The binder covers a largely hydrophobic surface of its target, an EF-hand domain-containing protein from jawed vertebrates (Gnathostomata). Helices and their connecting loops line this patch with nonpolar side chains, interspersed with a few charged ones. The 73-residue minibinder meets it with two helices and the loop between them. All structures and outcomes here are predictions, with no binding measurements behind them.

Target sequence: MLLSQATKPAVSDLESSMLTIIQTFHQYSGQKSNLKKADLKELINNEMNNFIVENDTLDKLFADLDQNGDLEIDFKEFIALIAMVTSACNELFDHQTWTTED

Starting binder: MSERRRRKRKMILFQLRILKRLLELVKPDSKALIRGLKAQFLEVKRMAEDMDSEEIKREVKEVKKVVEKRMNQ

Predicted starting complex, target first:
């Protein structure tokens, strides 16, 4: 069943973007694995380097993302990171939104 | 509900800690990204107003210091 669904065309741009996020995670985690610290650093440096500097704070970021302390980042923890960065990037498209809160 | 408040408290702490790290990691010339992270922090801070947790209060203070540092660069 998965193979027949993999050949189905008609995904939206949003759905395609979501699949790209998933594919990127597995590209660095090694399919069905979680991200180890080195994997996360490589992902950030290759895929997010326009916004994020490489420094020793990445070790602290990894530790804080690793909510269960198993020294790996699961997909849900990765998505939380993506959501926070994406929300911050939204400022580029709606610079008035947070100044009109009240 | 105690369980819902416990989950909310855990989520708030997680978001505060990740926001702090992101604010420390963002390139100095990415002013829009820094403003976006500040906006997220202010929203998390608002969600935390009804939480009686010393750990949350401490994290809010720490994130506020980082926001102020980055906004002054």
């Amino acid at each position: 069943m998965l193979l027949s669904q993999a050949t189905k065309p008609a995904v939206s741009d949003l759905e395609s973007s979501m699949l790209t996020i998933i594919q990127t995670f597995h590209q660095y985690s090694g399919q069905k694995s979680n991200l180890k610290k080195a994997d996360l650093k490589e992902l950030i440096n290759n895929e997010m380097n326009n916004f994020i500097v490489e420094n020793d704070t990445l070790d602290k970021l990894f530790a804080d993302l690793d909510q269960n302390g198993d020294l790996e980042i699961d997909f849900k923890e990765f998505i939380a990171l993506i959501a926070m960065v994406t929300s911050a990037c939204n400022e580029l498209f709606d610079h008035q939104t947070w100044t009109t809160e009240d | 509900m105690s369980e819902r408040r416990r989950r909310k408290r855990k989520m708030i702490l997680f978001q505060l800690r990740i926001l702090k790290r992101l604010l420390e990691l963002v390139k100095p010339d990415s002013k829009a990204l820094i403003r976006g992270l500040k906006a997220q922090f202010l929203e998390v801070k608002r969600m935390a107003e009804d939480m009686d947790s010393e750990e949350i209060k401490r994290e809010v203070k720490e994130v506020k210091k980082v926001v102020e540092k980055r906004m002054n660069q």

Each candidate makes substitutions in the working design, the best binder so far, and is compared with it.

## Candidate 1: L33F

With L33F, predicted binding is reduced. Leu33, in the binder's second helix, rests against target Phe51, Ala88 and Cys89. Phenylalanine also reaches target Val85, but other binder residues lose touch with Leu92 and Ser87, suggesting that the ring displaces the helix. Leucine stays.

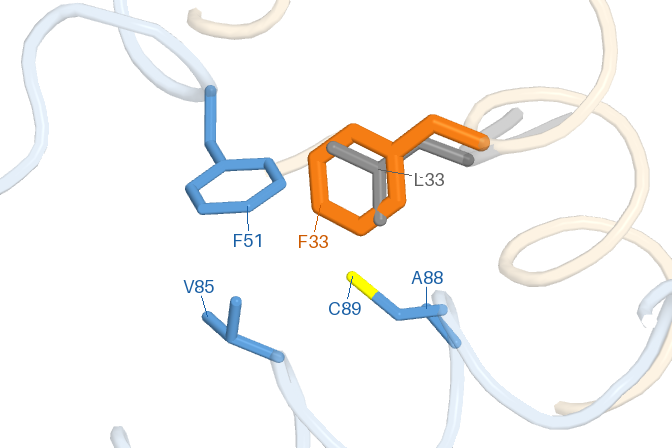
L33F beside target Phe51, Val85, Ala88 and Cys89, with the old side chain gray, the new one orange and target residues blue. Dashes in these pictures mark polar contacts in a single prediction; the text follows the consensus of the predictions, so the two can differ.

## Candidate 2: R17W and L33Y

Together, R17W and L33Y come out far behind in the prediction and are dropped. First-helix Arg17 normally lies against target Asp64, but this candidate cannot be placed reliably. Losing the positive charge or crowding position 33 could be responsible.

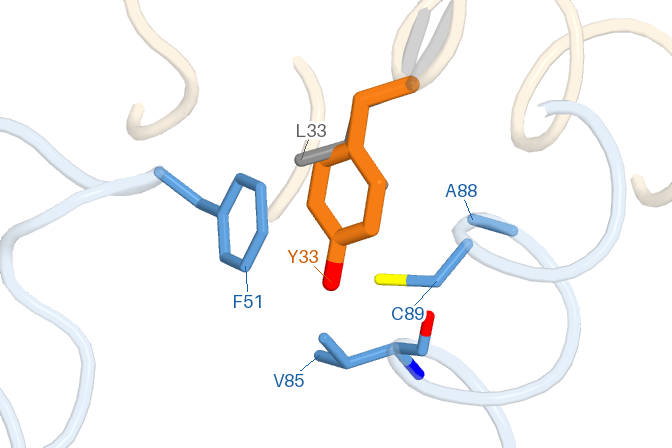
L33Y, overlaid on the earlier design's pose, with target Phe51, Val85, Ala88 and Cys89.

## Candidate 3: E24H

E24H improves predicted binding and enters the working design. Glu24, in the first helix, only grazes target Asn55 and Thr57. Histidine settles against Thr57, perhaps because its ring offers a better packing surface than a flexible, charged side chain.

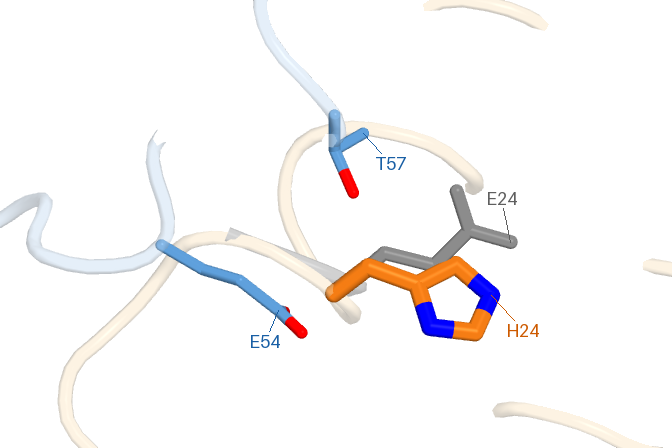
E24H with target Glu54 and Thr57.

## Candidate 4: F14I

Predicted binding is greatly reduced by F14I, so phenylalanine stays. Its ring extends from the first helix across target Leu65, Gln67 and Ala80, whereas isoleucine reaches only Gln67. Binder Arg17 and Ile18 also lose contacts, which suggests that the ring anchors this stretch of helix.

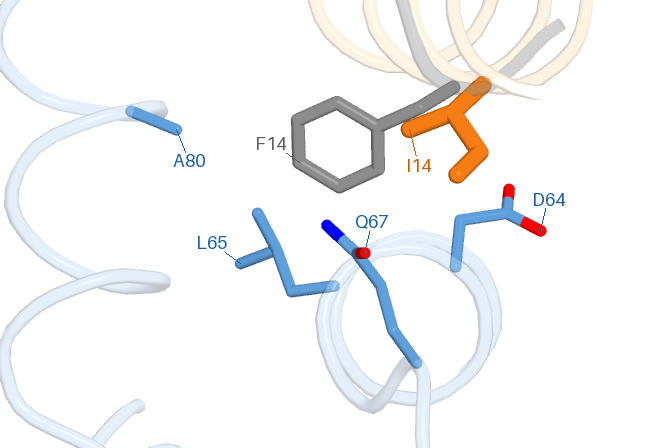
F14I with target Asp64, Leu65, Gln67 and Ala80.

## Candidate 5: F14Y and H24Q

Pairing F14Y with H24Q reduces predicted binding, and neither is kept. Tyrosine retains phenylalanine's partners, but glutamine only brushes target Asn55 and Thr57, and binder Leu25 loses target Ile52. The cost could lie in the added hydroxyl, the looser packing near position 24, or both.

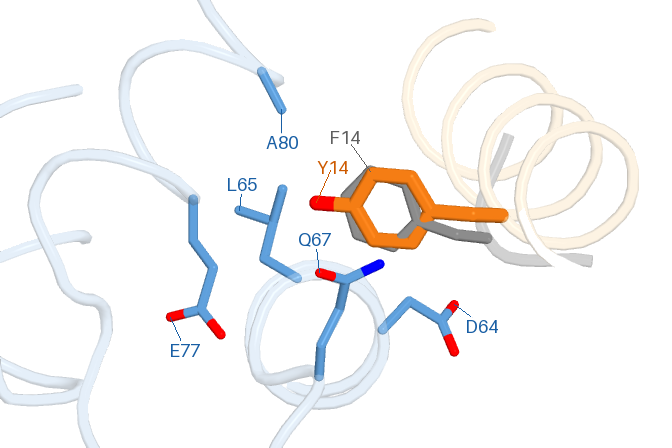
F14Y with target Asp64, Leu65, Gln67, Glu77 and Ala80.

## Candidate 6: L25M

L25M comes out ahead in the prediction and is carried forward. At this late first-helix position, both residues touch target Thr57, Leu58 and Leu61 and share a backbone hydrogen bond with Val53. Methionine gives up target Ile52 and Glu54, while binder Leu22 picks up Ile52. The flexible, unbranched chain may let its neighbors fit more comfortably.

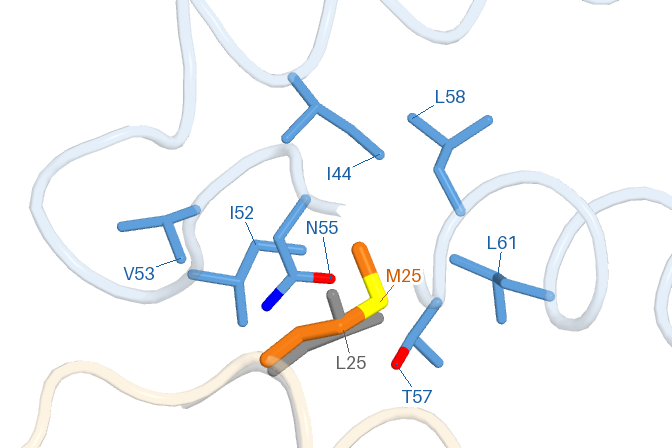
L25M with target Ile44, Ile52, Val53, Asn55, Thr57, Leu58 and Leu61.

## Candidate 7: Q40F

The prediction puts Q40F behind, and glutamine remains. Both side chains reach from the second helix to target Met84 and Ser87, but phenylalanine cannot make glutamine's hydrogen bond to the Met84 backbone. The extra hydrophobic surface apparently fails to compensate.

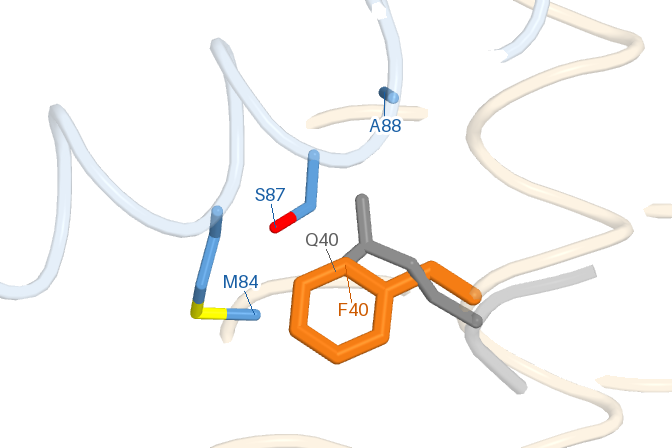
Q40F with target Met84, Ser87 and Ala88.

## Candidate 8: L37K

L37K sharply reduces predicted binding and is discarded. Leu37, in the second helix, covers target Ala88, and with lysine no dependable binding arrangement emerges. Burying a charge against this nonpolar spot is probably costly.

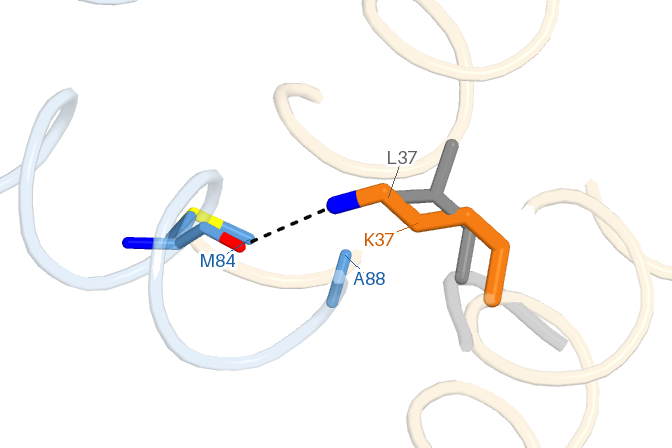
L37K with target Met84 and Ala88.

## Candidate 9: R21D and A39N

Predicted binding is improved by R21D with A39N, and both join the working design. On the second helix, Asn39 hydrogen-bonds to target Glu91, which alanine simply touched, and binder Ala32 now meets Glu91 too.

On the first helix, Asp21 keeps arginine's contacts with target Thr57, Lys60 and Leu61. It removes a like-charge pairing with Lys60 but creates one with target Asp64, in place of a salt bridge. With this trade-off and two simultaneous substitutions, neither can take sole credit.

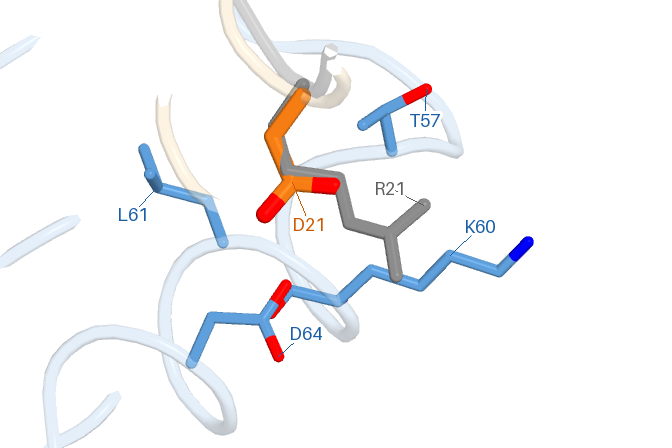
R21D with target Thr57, Lys60, Leu61 and Asp64.

## Candidate 10: L22P

L22P falls far behind in the prediction, so leucine stays. Leu22 nestles among target Ile52, Leu81 and Val85, while the proline candidate has no reliable placement. Proline lacks a backbone amide hydrogen and likely disrupts the first helix as well as its packing.

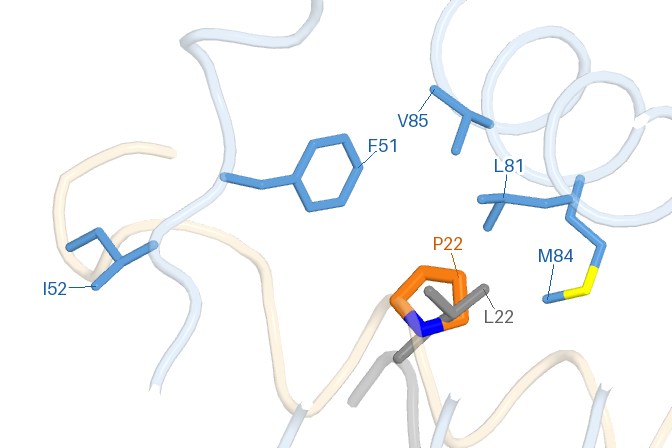
L22P with target Phe51, Ile52, Leu81, Met84 and Val85.

## Candidate 11: A32S

A32S leaves predicted binding essentially unchanged and is not adopted. Ala32, early in the second helix, touches target Glu91 and Leu92. Serine keeps only Leu92, so this particular Glu91 contact seems to matter little.

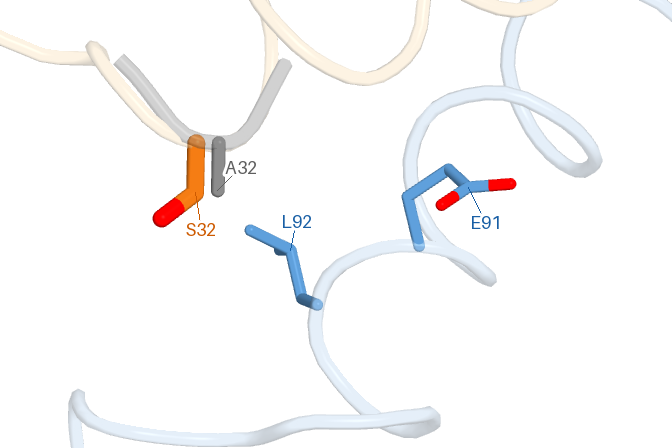
A32S with target Glu91 and Leu92.

## Candidate 12: H24Y

With H24Y, the prediction is about level, and histidine remains. Both residues lean on target Thr57 and hydrogen-bond through their backbone to Asn55. Either ring appears to serve.

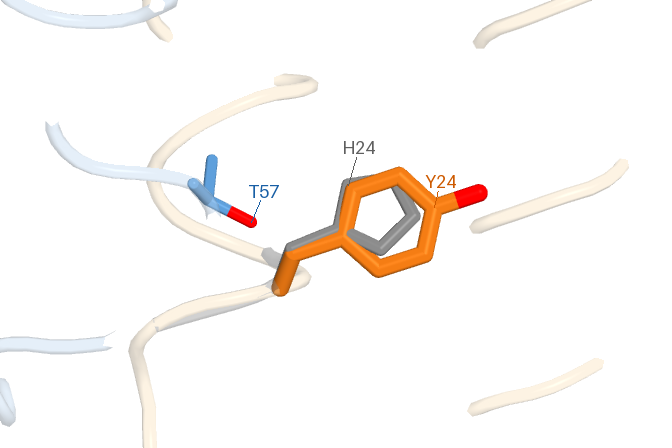
H24Y with target Thr57.

## Candidate 13: D21M and M25N

Combining D21M and M25N greatly reduces predicted binding, and both are rejected. The original residues share target Thr57 and Leu61, but their replacements' contacts cannot be modelled with confidence. A short, polar asparagine plausibly suits methionine's hydrophobic site poorly, though D21M may contribute.

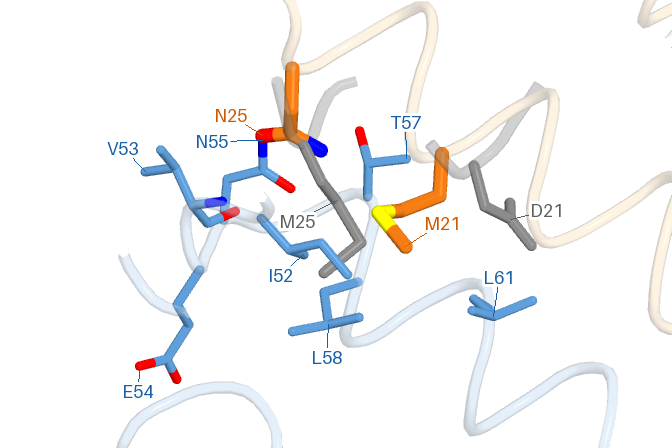
M25N and D21M with target Ile52, Val53, Glu54, Asn55, Thr57, Leu58 and Leu61.

## Candidate 14: D21Q and L33F

D21Q plus L33F comes out behind in the prediction and is set aside. Gln21 replaces a like-charge pairing with a hydrogen bond to target Asp64. Phe33 gains target Ile52 and Val85 but loses Leu92. Since L33F alone also fell behind, the ring is the likelier cause, although glutamine's effect is not isolated.

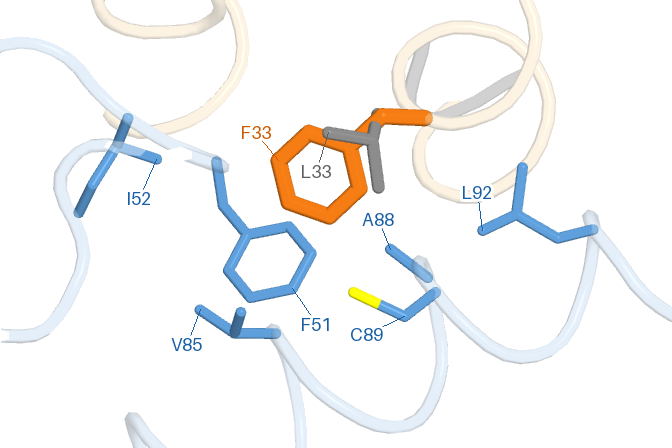
L33F with target Phe51, Ile52, Val85, Ala88, Cys89 and Leu92.

## Candidate 15: I18R and R35E

Predicted binding is heavily reduced with I18R and R35E, so neither is retained. First-helix Ile18 sits among target Leu61, Asp64, Leu65 and Met84. Arginine hydrogen-bonds to the Asp64 backbone but loses Leu61, and binder Phe14 slips off target Leu65 and Ala80. On the second helix, Glu35 forfeits arginine's salt bridge to target Glu91. Either disruption could explain the drop.

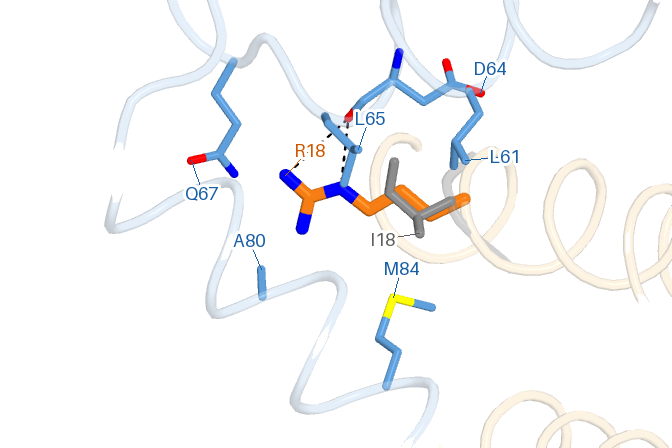
I18R with target Leu61, Asp64, Leu65, Gln67, Ala80 and Met84.

## Candidate 16: M25L

Restoring leucine through M25L reduces predicted binding, and methionine stays. Leu25 reclaims target Ile52 from binder Leu22, and binder Ala32 loses target Glu91. Binder Lys27 gains a backbone hydrogen bond with target Phe51, apparently too little to offset methionine's better fit.

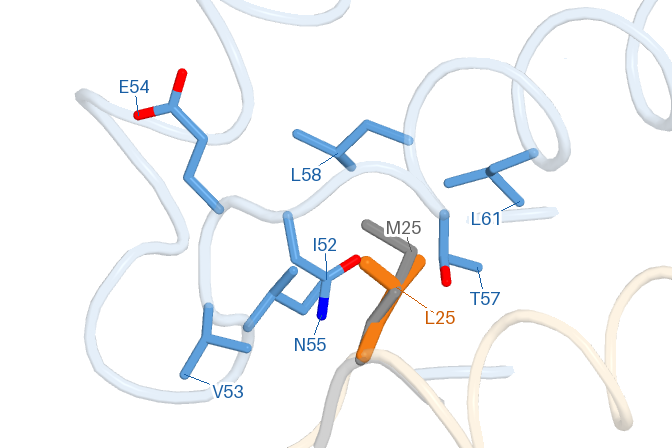
M25L with target Ile52, Val53, Glu54, Asn55, Thr57, Leu58 and Leu61.

## What the predictions favor

The best design carries R21D, E24H, L25M and A39N. It comes out far ahead of the start in the prediction, with a confidently modelled interface.

Final binder: MSERRRRKRKMILFQLRILKDLLHMVKPDSKALIRGLKNQFLEVKRMAEDMDSEEIKREVKEVKKVVEKRMNQ

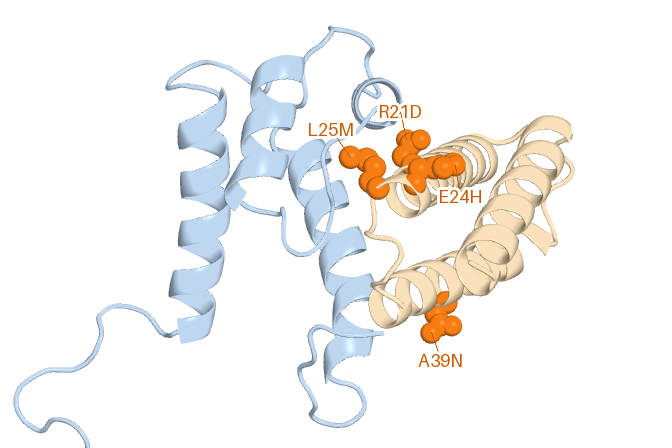
The final complex, with the target pale blue, the binder pale orange and side chains changed from the start as orange spheres.

The predictions favor a hydrophobic face on the binder's first helix: Phe14, Ile18, Leu22 and a flexible Met25, with histidine or tyrosine alongside at 24. On the second helix, leucines at 33 and 37 suit the surface around target Ala88.

Polar binder residues surround this core. Gln40 hydrogen-bonds to the target backbone, while Arg35 and Asn39 engage target Glu91, although Asn39 is supported only together with Asp21.

The predictions argue against aromatic bulk at 33 or 40, isoleucine at 14, proline at 22 and lysine at 37. Paired substitutions also suggest, less firmly, keeping charged or polar side chains away from 18 and 25.